The binder covers a patch of a bacterial mRNA interferase where strands, loops and helices meet, with hydrophobic side chains lying among lysines, arginines and glutamines. All structures and changes in binding described here come from calculation, and none has been measured.

Target sequence: MKRGDIVLVNLPQPTDGAGHEQVGTRPALVVHENNSSDVISVIMIVPFTSNLKAQKFQYTILIHPTKENGLTLPSVLLVFQLRAIDKQRIGKKIGQLEETTMKKVNQEIKDLLGL

Starting binder, a nanobody: QVQLVESGGGSVQAGGSLRLSCAASGNISDFFAMGWFRQAPGKEREGVAALDVLLGETYYADSVKGRFTVSLDNAKNTVYLQMNSLKPEDTALYYCAALDEVSFAPLLGPSIYQYWGQGTQVTVSA

Predicted complex (target, then binder):
Amino acid sequence: MKRGDIVLVNLPQPTDGAGHEQVGTRPALVVHENNSSDVISVIMIVPFTSNLKAQKFQYTILIHPTKENGLTLPSVLLVFQLRAIDKQRIGKKIGQLEETTMKKVNQEIKDLLGL
Amino acid sequence: QVQLVESGGGSVQAGGSLRLSCAASGNISDFFAMGWFRQAPGKEREGVAALDVLLGETYYADSVKGRFTVSLDNAKNTVYLQMNSLKPEDTALYYCAALDEVSFAPLLGPSIYQYWGQGTQVTVSA
Repeated sequence: MKRGDIVLVNLPQPTDGAGHEQVGTRPALVVHENNSSDVISVIMIVPFTSNLKAQKFQYTILIHPTKENGLTLPSVLLVFQLRAIDKQRIGKKIGQLEETTMKKVNQEIKDLLGL
Repeated sequence: QVQLVESGGGSVQAGGSLRLSCAASGNISDFFAMGWFRQAPGKEREGVAALDVLLGETYYADSVKGRFTVSLDNAKNTVYLQMNSLKPEDTALYYCAALDEVSFAPLLGPSIYQYWGQGTQVTVSA
């Protein structure tokens, strides 16, 4: 698993402690740079949403499906939802984000973090 | 201007259930977050349940966990609060609220919300 991979993830949801709460499965972009000395059990990801109206919010990127990236629907990358998740929540790799688009992601992350 | 209208309030005996609805004049899929808040007489308005619209993540006050469920129906343009196992302490005026901008603050915090309904009364008798 490497930076730029698009994977299915099982995001945790807060629950009411009973009933029908479900953990959502959705595409996410791996943004964690692998370091051979890393021993932590988490990985940094950015989730996608199929809600295209999310584009109006800052720190988002619209991504169109391609053969390379493996998305099946136009999706919005929610850069402001950058988060760590347990590696055990990562499922199937569905593709790789194009390098030109990763440059846009890198810039949005820098803008989010003030770098 | 976004308008929010709550309905479904009423009187119920302890242990009962109610389902609140919040209808919006605009598309609820346009919001960042929506939430349910309540205010009992002499108390401050407090967060009850909230929903991140973009990811569908939900948040609950400790006092309602396991009893209340917030949900969103995009087709009906409505947010719901299913309230089960009601207690007299749940008696309050319940408000729907919406937020139309990115926030990193807790979604149960009322101060971040831009749009508010008029409220619907819930009364739970012993």

Numbering runs sequentially along each chain, without an antibody scheme. Each step makes substitutions in the baseline, the best binder so far.

## Step 1: Positions 30 and 32

Q: Binder D30 forms a salt bridge with target K53 and a backbone hydrogen bond to K56, while binder F32 rests against target F57 and F80. What do D30Q and F32Y do?

A: Predicted affinity increases, and both enter the baseline. Q30 loses K53 but keeps the backbone bond. Y32 retains the aromatic packing and adds a hydrogen bond to target Q81, a plausible but unisolated source of the gain.

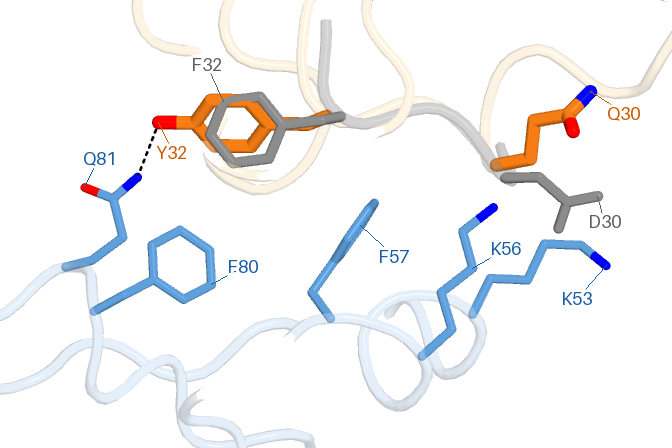
D30Q and F32Y near target K53, K56, F57, F80 and Q81, with old side chains gray, new ones orange and target residues blue. In every panel, a dashed line is a polar contact in that particular model; the text goes by what most predictions agree on, which may be fewer bonds.

## Step 2: Positions 29 and 32

Q: Binder S29 makes a backbone hydrogen bond to target N51, and Y32 contacts target F57, F80 and Q81. How do S29E and Y32F fare?

A: The prediction is essentially unchanged, so the baseline stays. E29 keeps the backbone bond and F32 loses Q81. Either that loss matters little or glutamate offsets it.

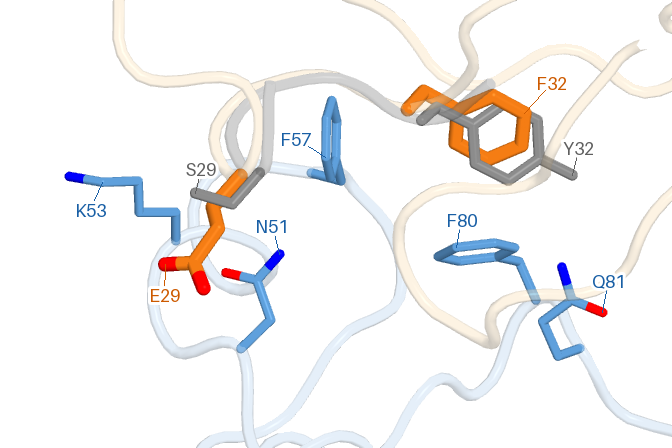
S29E and Y32F beside target N51, K53, F57, F80 and Q81.

## Step 3: Positions 29 and 32

Q: With the same starting contacts, what about S29Y and Y32F?

A: The calculation strongly disfavors them and finds no reliable binding arrangement. Only position 29 differs from step 2, which implicates tyrosine, perhaps because its ring is hard to accommodate.

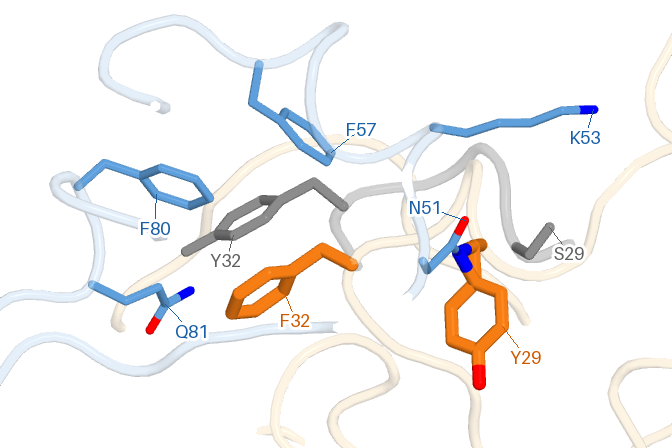
S29Y and Y32F beside target N51, K53, F57, F80 and Q81.

## Step 4: Positions 32 and 52

Q: Binder Y32 and D52 both hydrogen-bond to target Q81. What follows from Y32R and D52T?

A: Predicted affinity decreases sharply, and the binder's placement becomes uncertain. Arginine may suit the target's phenylalanines poorly, or threonine may fail to reach Q81.

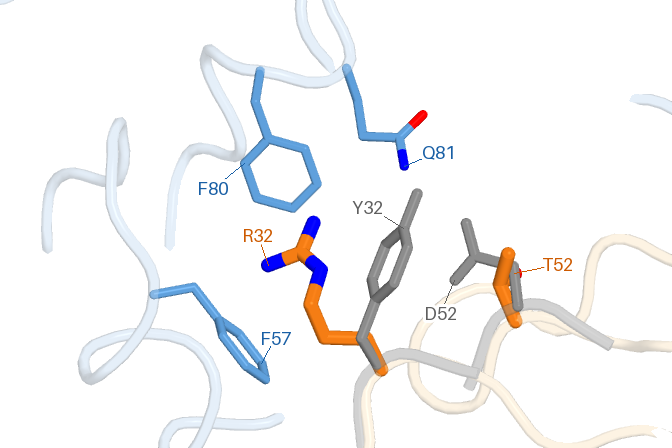
Y32R and D52T laid onto the earlier pose, near target F57, F80 and Q81.

## Step 5: Positions 29 and 54

Q: Binder S29 bonds to target N51. Binder L54 nestles against target A54, F57 and L78, with a backbone bond to T49. How do S29L and L54T compare?

A: They come out far behind in the prediction, without a dependable pose. Smaller, polar threonine probably fills the hydrophobic site poorly, though S29L may contribute.

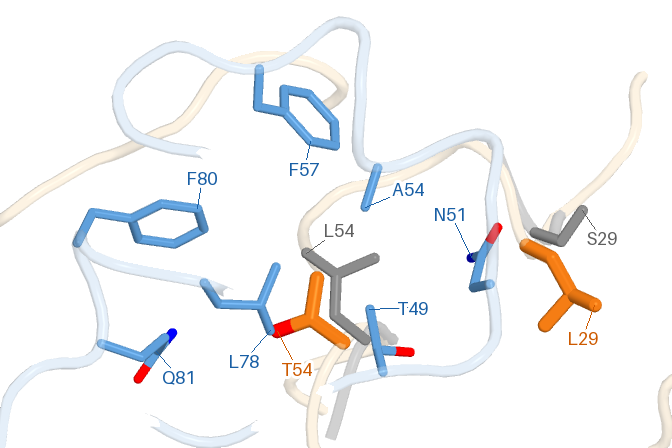
S29L and L54T laid onto the earlier pose, near target N51, A54, F57 and L78.

## Step 6: Positions 27 and 102

Q: Binder N27 lies against target K53, and binder V102 against target F57 and F80. What do N27Y and V102F do?

A: This pair is heavily disfavored by the calculation, leaving the complex poorly defined. A ring may crowd the space valine occupies, but N27Y could also be responsible.

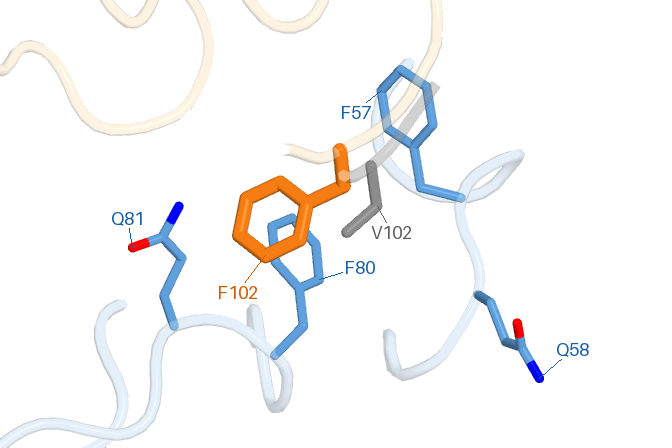
V102F laid onto the earlier pose, near target F57, Q58, F80 and Q81.

## Step 7: Positions 29 and 57

Q: Binder S29 bonds to target N51, and binder E57 forms a salt bridge with target R83. What happens with S29N and E57K?

A: A large decrease in predicted affinity follows, and no trustworthy pose emerges. Lysine would turn attraction to R83 into repulsion, the likelier cause, although S29N is not tested separately.

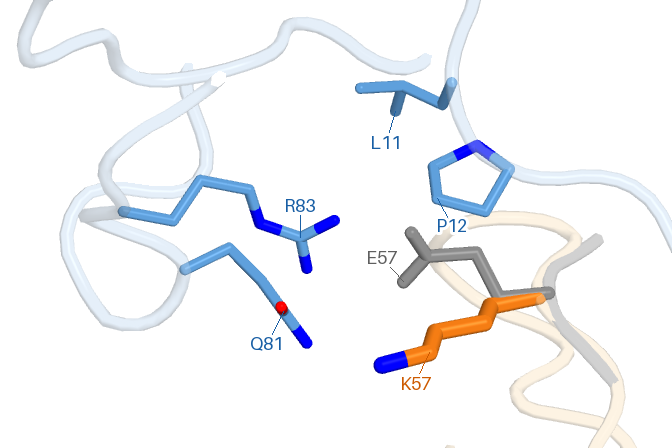
E57K laid onto the earlier pose, near target L11, P12, Q81 and R83.

## Step 8: Positions 56 and 106

Q: Neither G56 nor P106 of the baseline touches the target consistently. What do G56D and P106S do?

A: The calculation favors them, and both are carried forward. D56 forms a salt bridge with target R26, while S106 still has no steady contact. The new charge pair probably helps, though serine could act through the loop's shape.

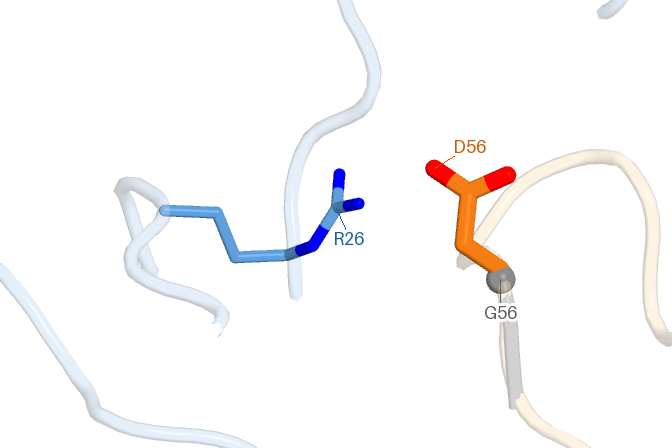
G56D with target R26.

## Step 9: Positions 32 and 55

Q: Binder Y32 contacts target F57, F80 and Q81. Binder L55 sits against target R26, P47, L78 and Q81, with a backbone bond to R26. How do Y32L and L55D fare?

A: The variant falls far behind in the prediction and has no convincing pose. Burying aspartate in leucine's place is probably costly, and losing the ring at 32 may add to that.

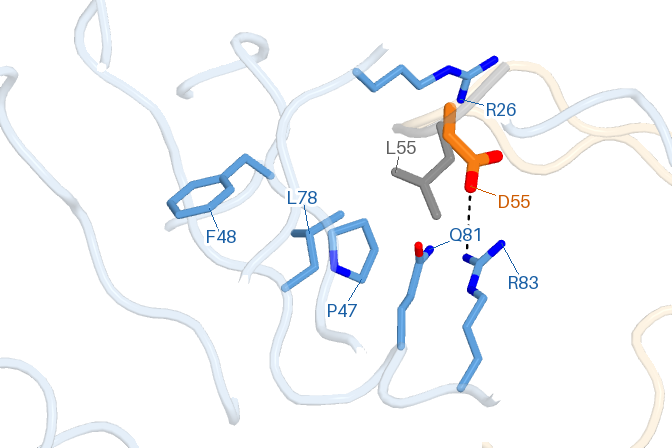
L55D near target R26, P47, L78, Q81 and R83.

## Step 10: Positions 27 and 54

Q: Binder N27 now only grazes target K53, while L54 lies against target A54, F57 and L78. What about N27S and L54R?

A: Predicted affinity decreases steeply, with no clear placement. A long, charged arginine in a hydrophobic site seems the likelier cause, since N27 has little contact to lose.

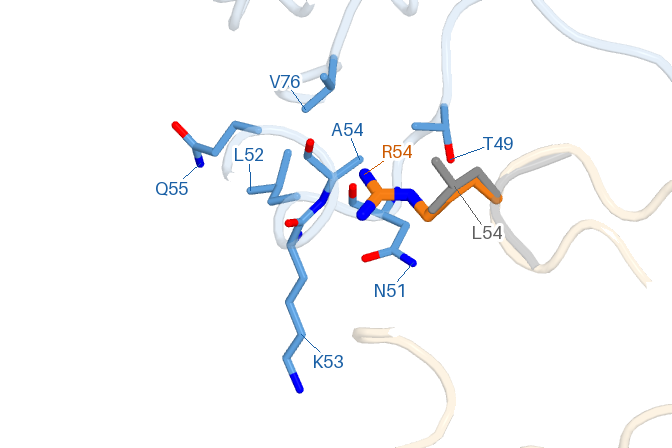
L54R laid onto the earlier pose, near target T49, N51, K53 and A54.

## Step 11: Positions 29 and 102

Q: Binder S29 bonds to target N51, and V102 meets target F57 and F80. How do S29T and V102W compare?

A: They are strongly disfavored by the calculation, and the pose is unreliable. Together with step 6, this suggests limited room at 102, although each ring arrives with another substitution.

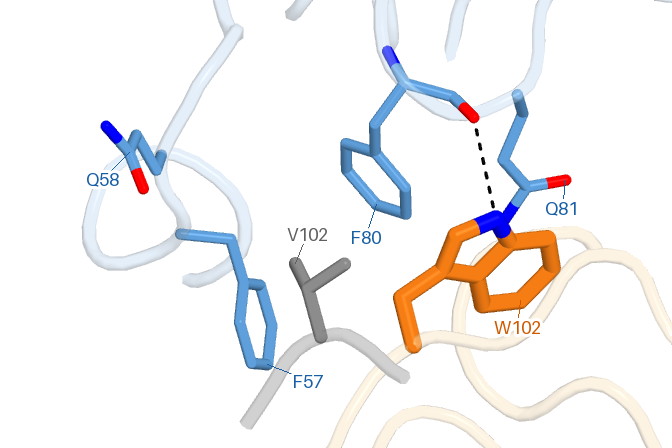
V102W near target F57, Q58, F80 and Q81.

## Step 12: Positions 52 and 55

Q: Binder D52 bonds to target Q81, and L55 rests on target R26, P47, L78 and Q81. What follows from D52G and L55V?

A: The prediction puts them far behind and settles on no credible arrangement. Glycine cannot supply aspartate's side-chain bond, and valine may be too short to replace leucine's packing.

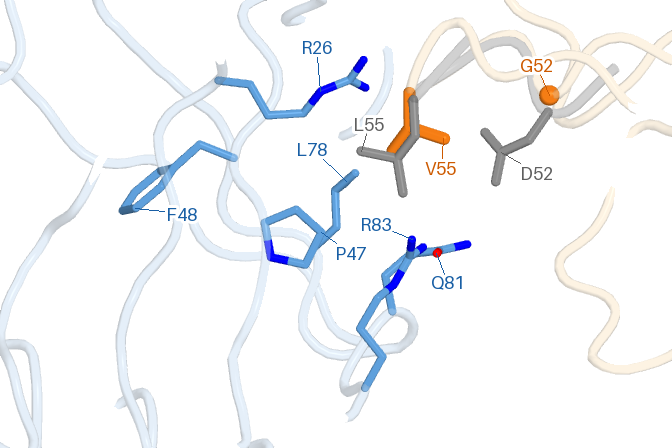
D52G and L55V near target R26, P47, L78 and Q81.

## Step 13: Positions 55 and 57

Q: Binder L55 has those same contacts, and E57 pairs with target R83. What do L55Y and E57D do?

A: Predicted affinity decreases greatly. D57 keeps the salt bridge, but Y55 touches only target R26 and P47 and loses the backbone bond. Binder Y32 also loses target Q81, and binder F104 loses target L112. The larger ring or the shorter acid may shift the whole binder.

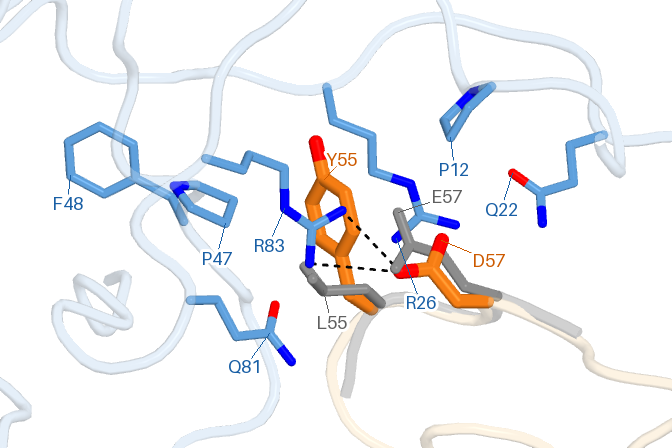
L55Y and E57D near target R26, P47, Q81 and R83.

## Step 14: Positions 31 and 52

Q: Binder F31 just brushes target F57, and D52 bonds to target Q81. How do F31G and D52G fare?

A: The calculation disfavors them. G31 skims target K56 and F57, and G52 has no steady contact. Binder S29, Q30 and D56 lose their bonds to target N51, K56 and R26, respectively, suggesting that the glycines loosen the loops.

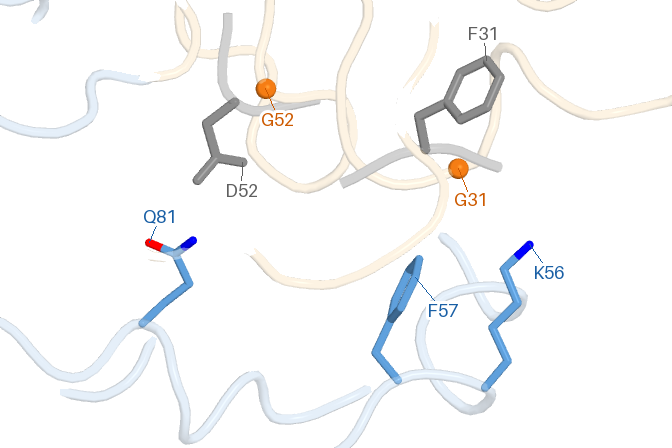
F31G and D52G near target K56, F57 and Q81.

## Step 15: Positions 32 and 55

Q: Binder Y32 and L55 both touch target Q81, and L55 also reaches target R26, P47 and L78. What about Y32F and L55I?

A: They come out behind in the prediction. F32 loses its hydrogen bond, and I55 keeps R26 and P47 but loses L78 and Q81. Since Y32F is tolerated in step 2, albeit alongside S29E, isoleucine's different branching is the likelier cause.

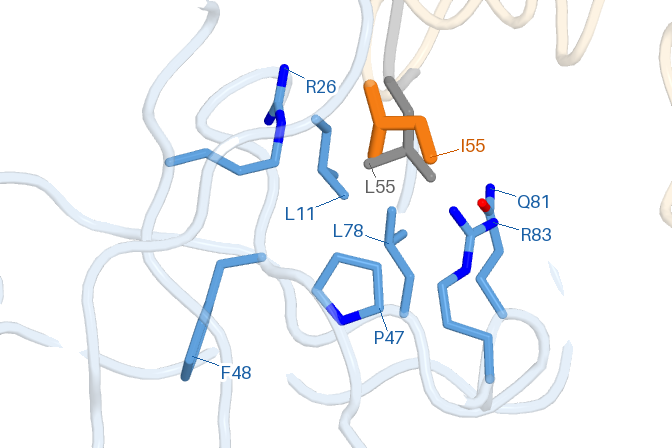
L55I near target R26, P47, L78 and Q81.

## Step 16: Positions 105 and 109

Q: Binder A105 and G109, both in CDR3, have no steady target contact. What do A105R and G109D do?

A: The pair comes out ahead in the prediction and joins the baseline. Neither new residue touches the target consistently, so contacts do not explain the gain.

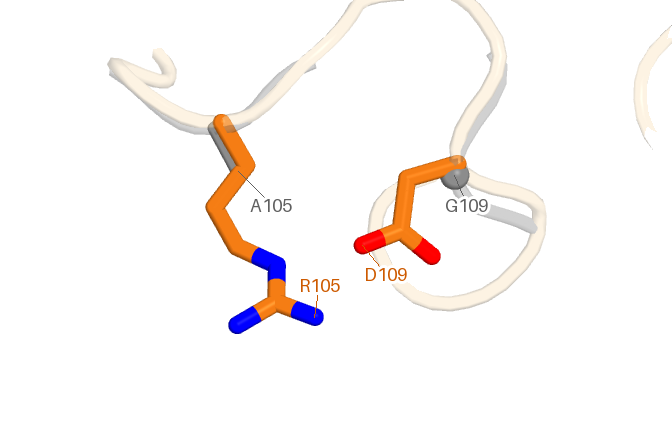
A105R and G109D, with no target residue close enough to be drawn.

## What this target wants

The best design carries D30Q, F32Y, G56D, P106S, A105R and G109D. Its predicted affinity is far above that of the starting binder, and its interface is modelled with confidence.

Final sequence: QVQLVESGGGSVQAGGSLRLSCAASGNISQFYAMGWFRQAPGKEREGVAALDVLLDETYYADSVKGRFTVSLDNAKNTVYLQMNSLKPEDTALYYCAALDEVSFRSLLDPSIYQYWGQGTQVTVSA

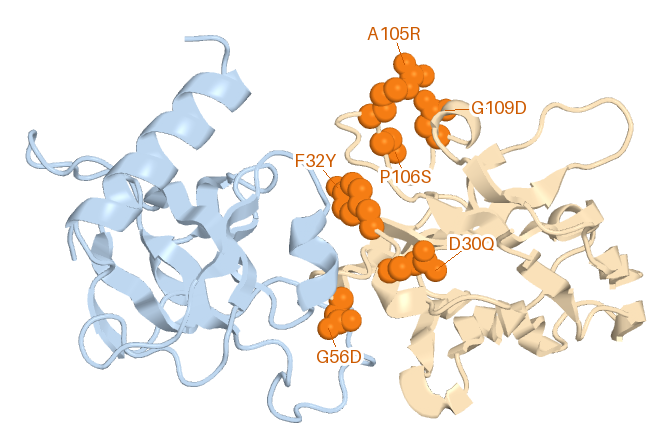
The final complex, with the target pale blue, the binder pale orange and side chains that differ from the start as orange spheres.

Because substitutions come in pairs, most single-position preferences are inferences. The predictions favor a hydrophobic center, with binder L54 and L55 over target L78 and its neighbors, and an aromatic residue at 32, compact V102 and F104 around target F80. Around this center they favor acidic side chains: binder D56 facing target R26, E57 facing R83, and D52 bonding to Q81. Binder D100 also pairs with target K56, though neither it nor F104 is varied.

The predictions argue against replacing either leucine, even with a similar side chain at 55. They also disfavor designs with large rings at 29 or 102, a nonaromatic residue at 32, glycine or threonine at 52, or a positive charge at 57.